How does a small protein hold on to a surface that mixes greasy side chains, charged groups and the polar backbone of a strand? Every polar group it covers gives up water and needs a new partner, while every nonpolar patch calls for a matching shape. That is the problem this site on ATP phosphoribosyltransferase from Pseudomonadota poses to a 71-residue minibinder. Nothing here is measured: structures and binding effects alike are computational predictions.

Target sequence: MILRGSDVPTYVRHGAADVGIAGKDMLLEFGGEGIYEPLDLGIARCRLMTAGPAADPTEDGGLRRVRVATKFMNVARAHYARKGLHADLIKLYGSMELAPLMGLADEIVDIVDTGKTLAENGMVPRELIADISSRLIVNKASMRTRHASVQTLVEALTAAVKAAGL

Starting binder: MSKEQFRKAIKSIFEAIEEFAEKNPDMDPGFIIKIGDDGKIYLYFLGDNGEPKAFVIDLKTGKIEEIEEKR

Predicted complex (target, then binder):
């Protein structure tokens, strides 16, 4: 069995797993239907941000179209809609920092840990979309049908997180 | 005995997840848990070299056993 982190929310939503651990970035992109998120595990911390070239800051006096490269299509759509900007989204699976350098996009939406990769490519982070960490998720039906076991697990993990200083 | 053993088992699982994430920052590992009707919890994730790992935890005794997965 090959299990990918990006598939965990699907396994949990459909009840193939009672519980899963997934990054908040994947959960934001996936959506929360059928899933309960009772606990932040506090590990694998990073930031989901917009970013773009340092030498070409976004300056204008009005509304404009922004070309955005990302694998987080739903997150990006919501972000630019909240800003009242029209965004042309371009789906990429990796190496987002290359898209503005090659003239494909004006900004990216991607995970930023230290910002070192961005800086090495002449990019700067611009706006914070969300703080990211690993989250515990639970199948909504399992919360009802297996409540005692789920609660015991959540409580034990909560204690472990606290003991780890997270 | 079972309460303390259970908490130690969960702490060990949490530490393994944390260590795996730190050692493999570019990997996208999946971690899922299945709650059995047999009073046991089944944890599934990828191992160090992409090999799947599975563990069973007995909630009554706190005993943890690794289950060998097929390749």
């Amino acid at each position: 069995m090959i299990l990918r982190g990006s598939d965990v929310p699907t396994y949990v939503r459909h009840g193939a797993a009672d519980v899963g651990i997934a990054g908040k970035d994947m959960l934001l992109e996936f959506g929360g239907e059928g899933i309960y998120e009772p606990l932040d595990l506090g590990i694998a911390r990073c930031r989901l941000m917009t970013a773009g070239p340092a030498a070409d800051p976004t300056e204008d006096g009005g509304l404009r179209r922004v070309r955005v490269a990302t694998k987080f299509m739903n997150v990006a759509r919501a972000h630019y809609a909240r800003k009242g900007l029209h965004a042309d989204l371009i789906k990429l699976y990796g190496s987002m920092e290359l898209a503005p350098l090659m003239g494909l996009a004006d900004e990216i939406v991607d995970i930023v840990d230290t910002g070192k990769t961005l800086a090495e490519n002449g990019m700067v982070p611009r706006e914070l979309i969300a703080d990211i960490s690993s989250r515990l998720i639970v199948n909504k039906a399992s919360m009802r049908t297996r409540h005692a076991s789920v609660q015991t697990l959540v409580e034990a993990l909560t204690a472990a997180v606290k003991a780890a200083g997270l | 005995m079972s309460k303390e053993q259970f908490r130690k088992a969960i702490k060990s699982i949490f530490e393994a997840i944390e260590e795996f994430a730190e050692k493999n920052p570019d990997m996208d590992p999946g971690f899922i848990i299945k709650i059995g009707d047999d009073g046991k919890i089944y944890l599934y994730f990828l191992g160090d070299n992409g090999e799947p790992k599975a563990f069973v935890i007995d909630l009554k005794t706190g005993k943890i056993e690794e289950i060998e997965e097929k390749r």

Each trial edits the baseline, the best binder so far.

## Trial 1: P52E

The binder's Pro52, in its third strand, rests against target Met1. Could P52E cost the binder some of its grip?

Yes, the predicted grip loosens. Glutamate keeps the contact and adds hydrogen bonds to the backbone of target Met1 and Ile2. Perhaps these fail to repay the cost of drawing a carboxylate out of water.

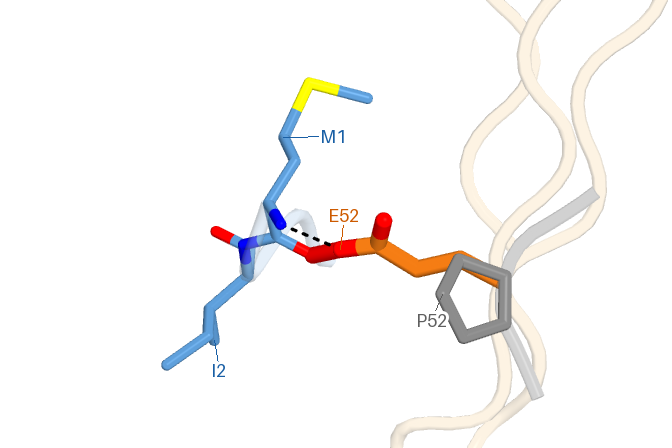
P52E beside target Met1 and Ile2, with the old side chain gray, the new one orange and target residues blue. Dashes in these pictures mark polar contacts in a single prediction; the discussion ignores those that don't recur across predictions.

## Trial 2: F14I

Phe14, on the binder's helix, meets a nonpolar patch formed by target Leu41, Ile43, Leu157, Ala160, Val161 and Leu166. Would F14I make a stronger or a weaker candidate?

Weaker, the prediction suggests. Isoleucine reaches only Leu157. It is hydrophobic too, but apparently too short to span the patch.

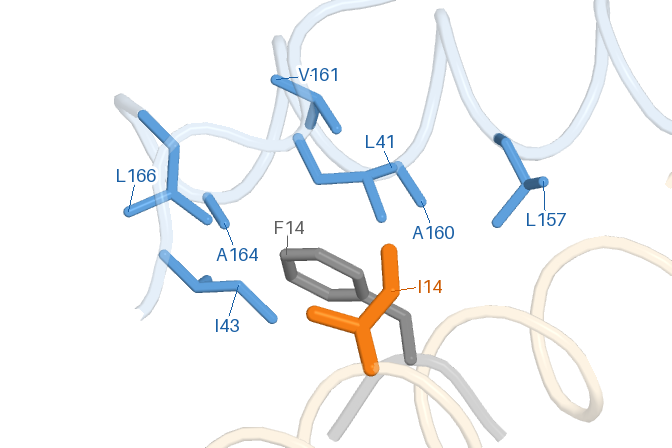
F14I amid target Leu41, Ile43, Leu157, Ala160, Val161 and Leu166.

## Trial 3: P29K/P52E

The binder's loop residue Pro29 grazes target Leu3, Arg4 and Gly5, while its Pro52 lies against Met1. Does P29K/P52E damage binding?

It does; computed binding suffers. Lys29 only brushes Gly5, and Glu52 touches Met1 and Ile2, bonding to their backbone. Since P52E also loses alone, we cannot assign blame to the lysine.

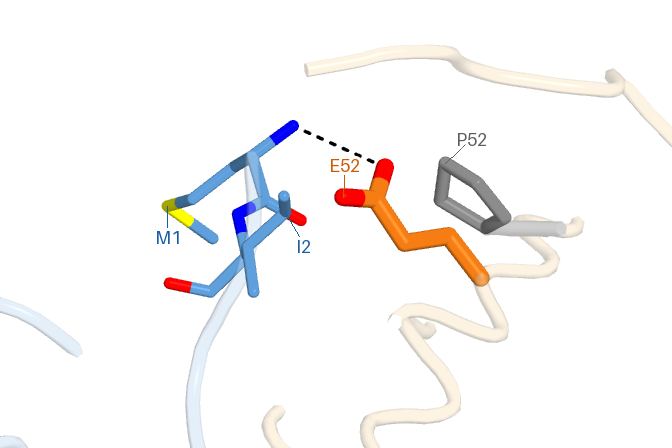
P52E near target Met1 and Ile2.

## Trial 4: F14L

Return to the binder's Phe14, which spans the patch from target Leu41 to Leu166. Does F14L confer improved recognition?

No, predicted recognition worsens. Leucine retains just Ala160 and Val161. Two differently branched aliphatic residues now fall short, suggesting that the breadth of the ring matters.

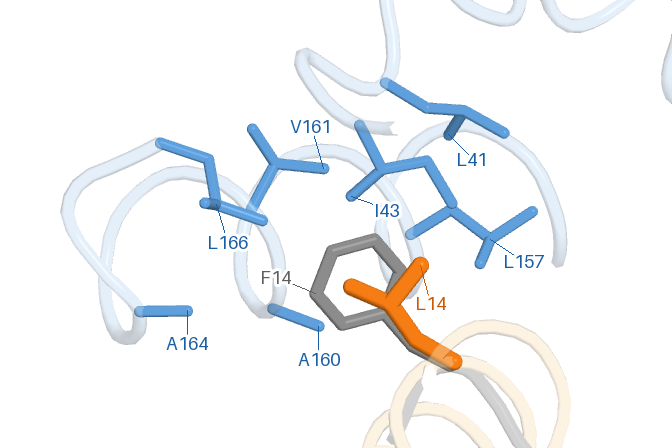
F14L facing target Leu41, Ile43, Leu157, Ala160 and Val161.

## Trial 5: E18R

One helical turn along, the binder's Glu18 leans on target Ile43. Say we introduce E18R: gain, loss, or no real change?

A predicted gain, and E18R enters the baseline. Arginine also leans on Ile43, so the contacts leave the difference unexplained. Its longer chain or positive charge may suit this edge of the patch.

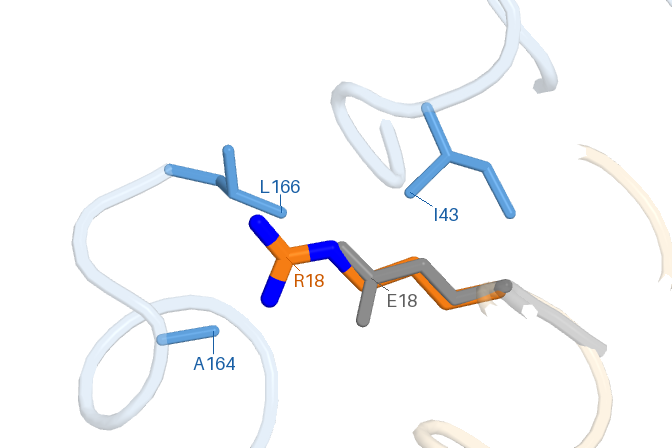
E18R near target Ile43, Ala164 and Leu166.

## Trial 6: D28S

Asp28, in a binder loop, touches target Arg4 and Gly5 and hydrogen-bonds with Gly5 and Ser6. Does D28S leave binding intact?

No, it impairs modelled binding. Serine loses those bonds and scarcely reaches Gly5. The carboxylate probably helps hold the loop in place, since even the backbone-to-backbone bond disappears.

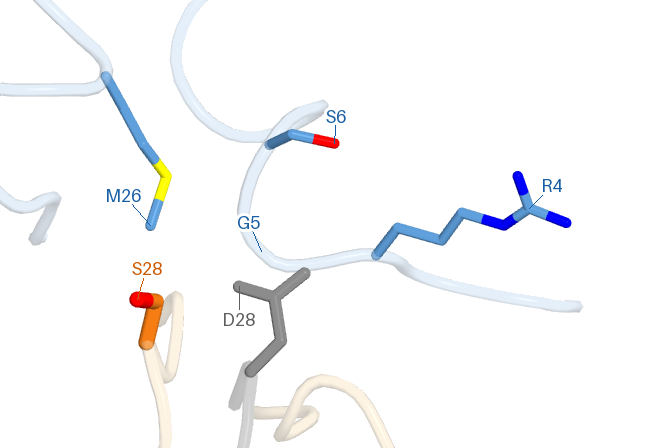
D28S beside target Arg4, Gly5 and Ser6.

## Trial 7: I32L

Ile32, in the binder's first strand, nestles among target Leu3, Val8, Tyr11 and Ala17. Could I32L cost some grip?

No, the predicted grip stays about as before, and the baseline keeps isoleucine. Leucine meets the same partners, so this pocket seems tolerant of either branching pattern.

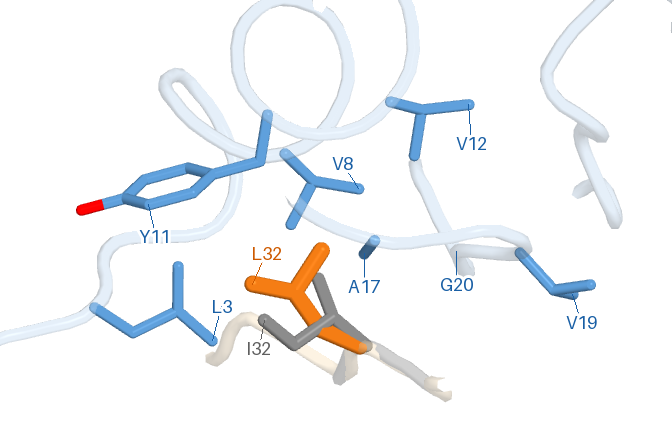
I32L among target Leu3, Val8, Tyr11 and Ala17.

## Trial 8: F6Y

The binder's helical Phe6 lies along Thr152, Leu153 and Ala156 of a target helix. Would the F6Y variant be a stronger or a weaker candidate?

Stronger, by prediction, so F6Y joins E18R in the baseline. Tyrosine preserves the packing and adds a hydrogen bond to the Leu153 backbone. That bond may explain the gain, which comes even though binder Asp28 loses some contacts with target Arg4, Gly5 and Ser6.

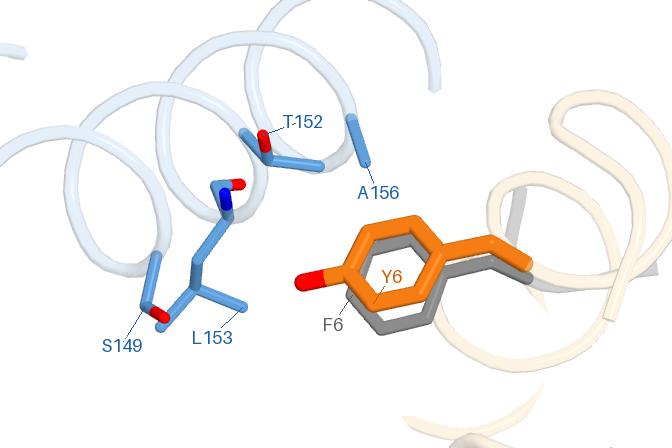
F6Y against target Thr152, Leu153 and Ala156.

## Trial 9: E22D

Glu22, on the binder's helix, has no lasting contact with the target. Does E22D damage binding?

It doesn't; predicted binding is stable, and the edit is not kept. Aspartate also stays clear of the target and carries the same charge, which likely explains the indifference. Elsewhere, binder Glu69 comes to touch target Met1.

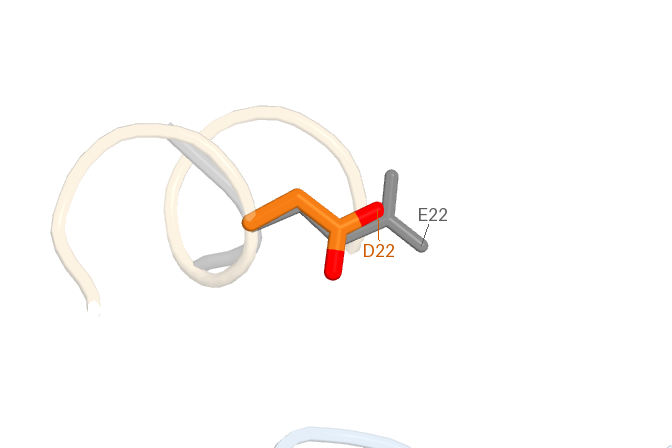
E22D, with no target residue near enough to draw.

## Trial 10: A21G/I32K

The binder's helical Ala21 has no regular partner, whereas its Ile32 occupies the pocket of target Leu3, Val8, Tyr11 and Ala17. Does A21G/I32K improve recognition?

No, computed recognition worsens sharply. Gly21 remains out of contact, and Lys32 loses Val8 and Tyr11. New contacts, including a salt bridge from binder Lys34 to target Asp18, do not compensate. Charge in a greasy pocket is a likely cost, but glycine may also weaken the helix, and we cannot separate the two.

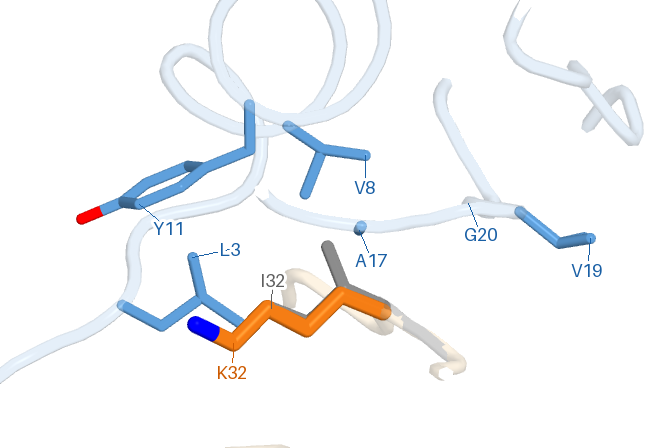
I32K among target Leu3, Val8, Tyr11 and Ala17.

## Trial 11: I17R

Ile17, on the binder's helix, presses against Ile21 of a target strand. Suppose we make I17R: gain, loss, or no real change?

A large predicted loss. Arginine finds no stable partner. Although hydrogen bonds appear elsewhere, binder Tyr6 loses its bond to target Leu153, and binder Phe14 leaves Ala160. A long, charged residue here plausibly disturbs how the helix sits.

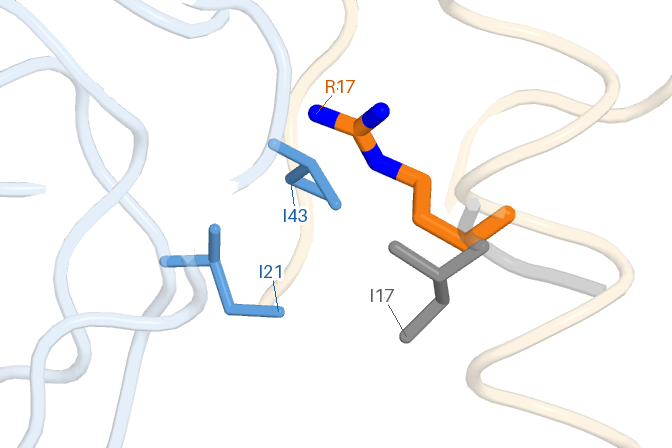
I17R near target Ile21 and Ile43.

## Trial 12: R18D

In the current baseline, binder Arg18 reaches both Ile43 and Leu166 of the target. Does R18D leave binding intact?

No, it severely impairs predicted binding. Aspartate touches only Ile43. Both acids tried here trail arginine, which fits a preference for length, for positive charge, or for both.

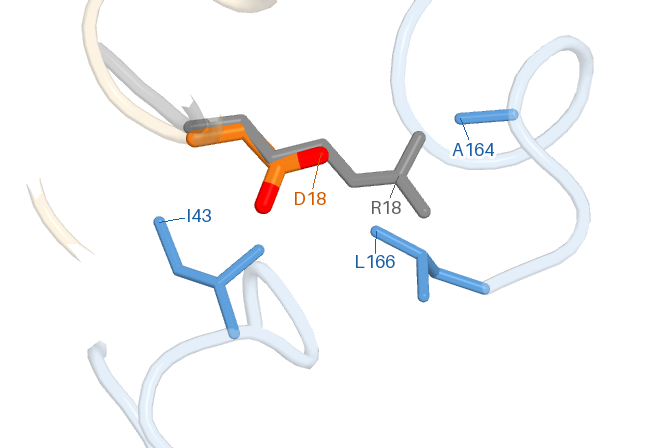
R18D near target Ile43, Ala164 and Leu166.

## Trial 13: I32L

With Tyr6 now in the binder, its Ile32 still meets target Leu3, Val8, Tyr11 and Ala17. Could I32L cost some grip in this setting?

No, the modelled grip is much the same, and the baseline stands. Leucine again keeps all those partners, apparently an equivalent filler for the pocket.

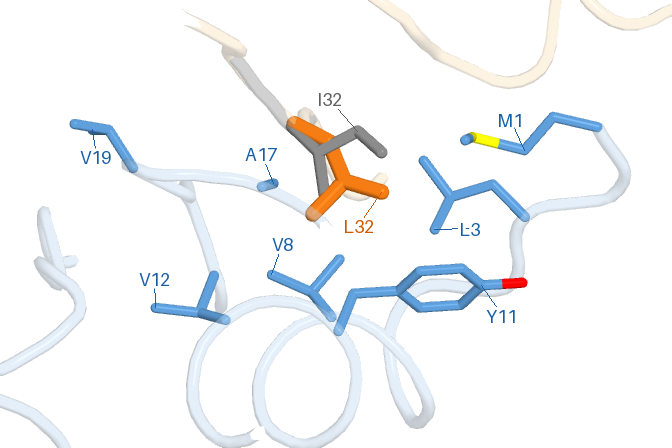
I32L surrounded by target Leu3, Val8, Tyr11 and Ala17.

## Trial 14: I33H/I35K

In the binder's first strand, Ile33 pairs its backbone with target Asp18 and Val19 and rests on Val19 and Leu153. Binder Ile35 bonds through its backbone to Asp18 and Arg146, and touches Asp18, Ser149 and Val150. Would I33H/I35K be a stronger or a weaker candidate?

Far weaker, the prediction says. His33 keeps only the Val19 packing, and Lys35 merely skims Arg146. Their backbone bonds vanish, as does the salt bridge from binder Asp37 to target Arg146. Nonpolar side chains probably keep this strand seated, though neither edit is tested alone.

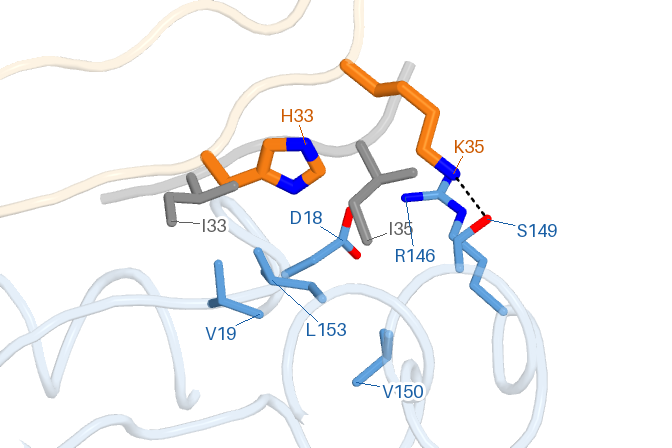
I33H/I35K beside target Asp18, Val19, Arg146, Val150 and Leu153.

## Trial 15: Y44E

Tyr44, in the binder's second strand, contacts target Met1. Does Y44E damage binding?

It doesn't; computed binding holds steady, and tyrosine stays in the baseline. Glutamate makes only glancing contact with target Met1 and Leu3, so the ring's packing seems to contribute little.

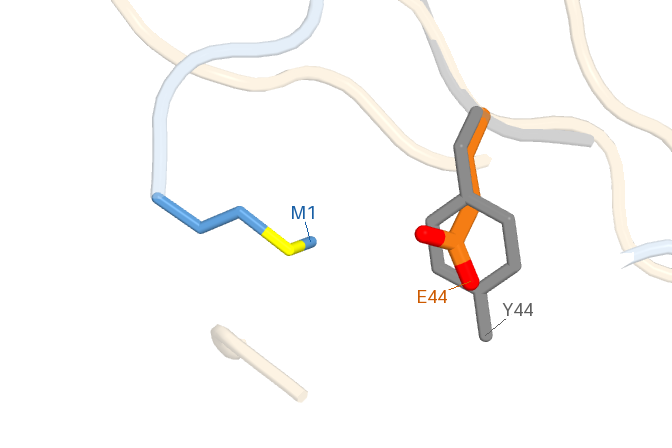
Y44E next to target Met1.

## Trial 16: K11V

The binder's helical Lys11 lies against target Ala160. Does K11V confer improved recognition?

No, predicted recognition declines. Valine still touches Ala160, but binder Tyr6 loses both its packing and its hydrogen bond with target Leu153. Valine branches close to the backbone, which suits helices poorly and may shift this one.

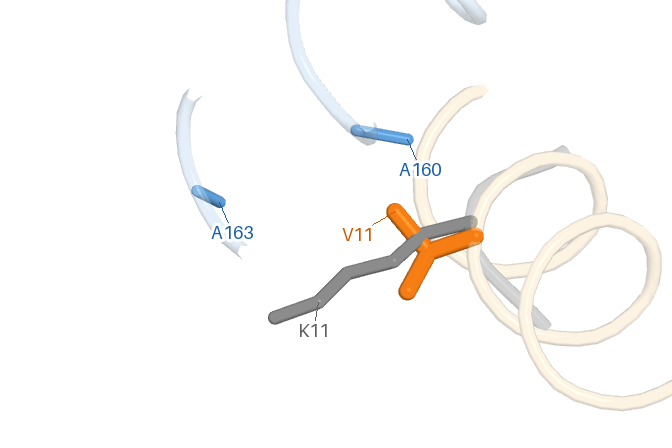
K11V opposite target Ala160 and Ala163.

## Trial 17: F14Y

The binder's Phe14 still covers target Leu41, Ile43, Leu157, Ala160, Val161 and Leu166. Say we introduce F14Y: gain, loss, or no real change?

No real change is predicted, so phenylalanine remains. Tyrosine gives up Leu166, keeps the rest and bonds to the Leu41 backbone. Set beside isoleucine and leucine, it suggests that the ring does the work.

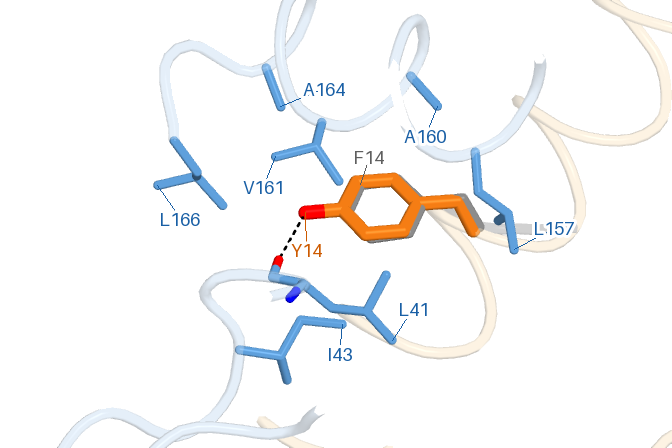
F14Y amid target Leu41, Ile43, Leu157, Val161 and Leu166.

## Trial 18: I33N/I35N

The binder's Ile33 and Ile35 make backbone bonds to target Asp18, Val19 and Arg146, with nonpolar contacts that include Val150 and Leu153. Does I33N/I35N leave binding intact?

No, it greatly impairs modelled binding. Asn33 hardly meets Asp18, Asn35 only grazes Arg146, and the binder's Asp37 salt bridge goes again. Asparagine is neutral, so losing hydrophobic packing across this pair appears sufficient to unseat the strand.

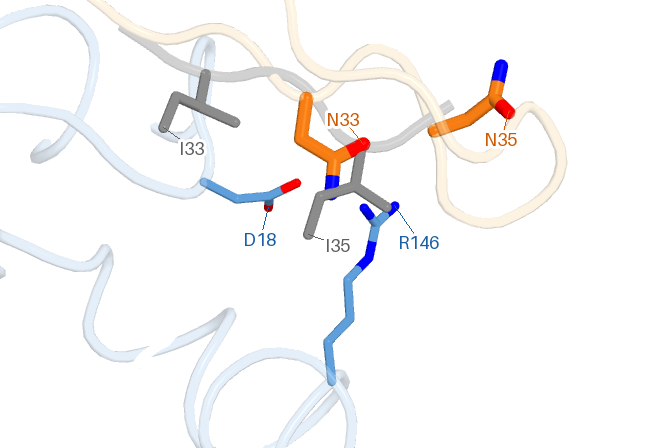
I33N/I35N near target Asp18 and Arg146, with the old binder laid onto the new pose.

## Trial 19: I32L/K53R

Binder Ile32 sits among target Leu3, Val8, Tyr11 and Ala17, while Lys53, in the binder's third strand, makes no persistent contact. Could I32L/K53R cost some grip?

No, the predicted grip tightens, and both edits enter the baseline. Leu32 keeps the same partners, Arg53 finds none, and binder Ile33 loses touch with target Leu153. Because I32L alone is neutral, the gain points to K53R or the combination, but the contacts do not explain it.

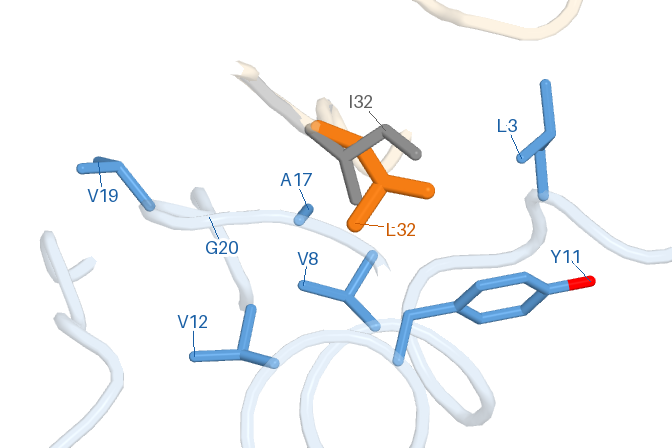
I32L within reach of target Leu3, Val8, Tyr11 and Ala17.

## What does this target want?

The best design carries F6Y/E18R/I32L/K53R. It is predicted to bind far better than the start, with a confidently modelled interface.

Final binder: MSKEQYRKAIKSIFEAIREFAEKNPDMDPGFLIKIGDDGKIYLYFLGDNGEPRAFVIDLKTGKIEEIEEKR

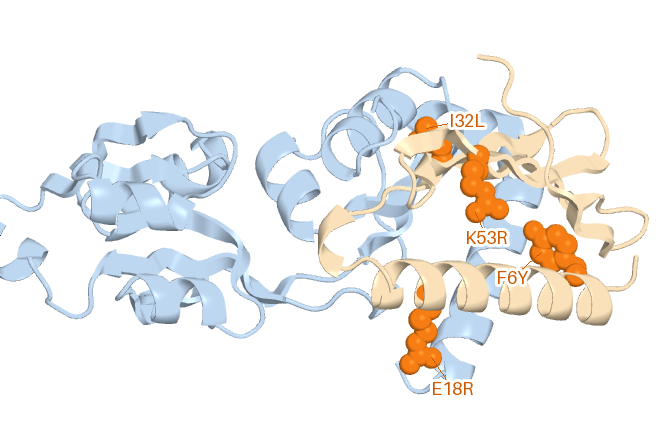
The final complex, with the target pale blue, the binder pale orange and the side chains of F6Y/E18R/I32L/K53R as orange spheres.

The predictions favor a binder strand that pairs with the target's, through backbone bonds from Phe31 and Ile33 to target Ile21, Asp18 and Val19. Hydrophobic side chains accompany it: isoleucine or leucine at 32, and isoleucines at 33 and 35. At either end, binder Asp28 holds target Gly5, and binder Asp37 forms a salt bridge with target Arg146.

On the binder's helix, they favor an aromatic ring at 14, isoleucine at 17, lysine over valine at 11 and arginine at 18, with Ile10 supplying further nonpolar contact. Tyrosine is preferred at 6, although its hydrogen bond is absent from the final model.

They disfavor smaller aliphatic residues at 14, arginine at 17, acids at 18 or 52, serine at 28, and the variants that put polar side chains at 32, 33 and 35. Extra hydrogen bonds alone are no assurance of better predicted binding; preserve the nonpolar fit first.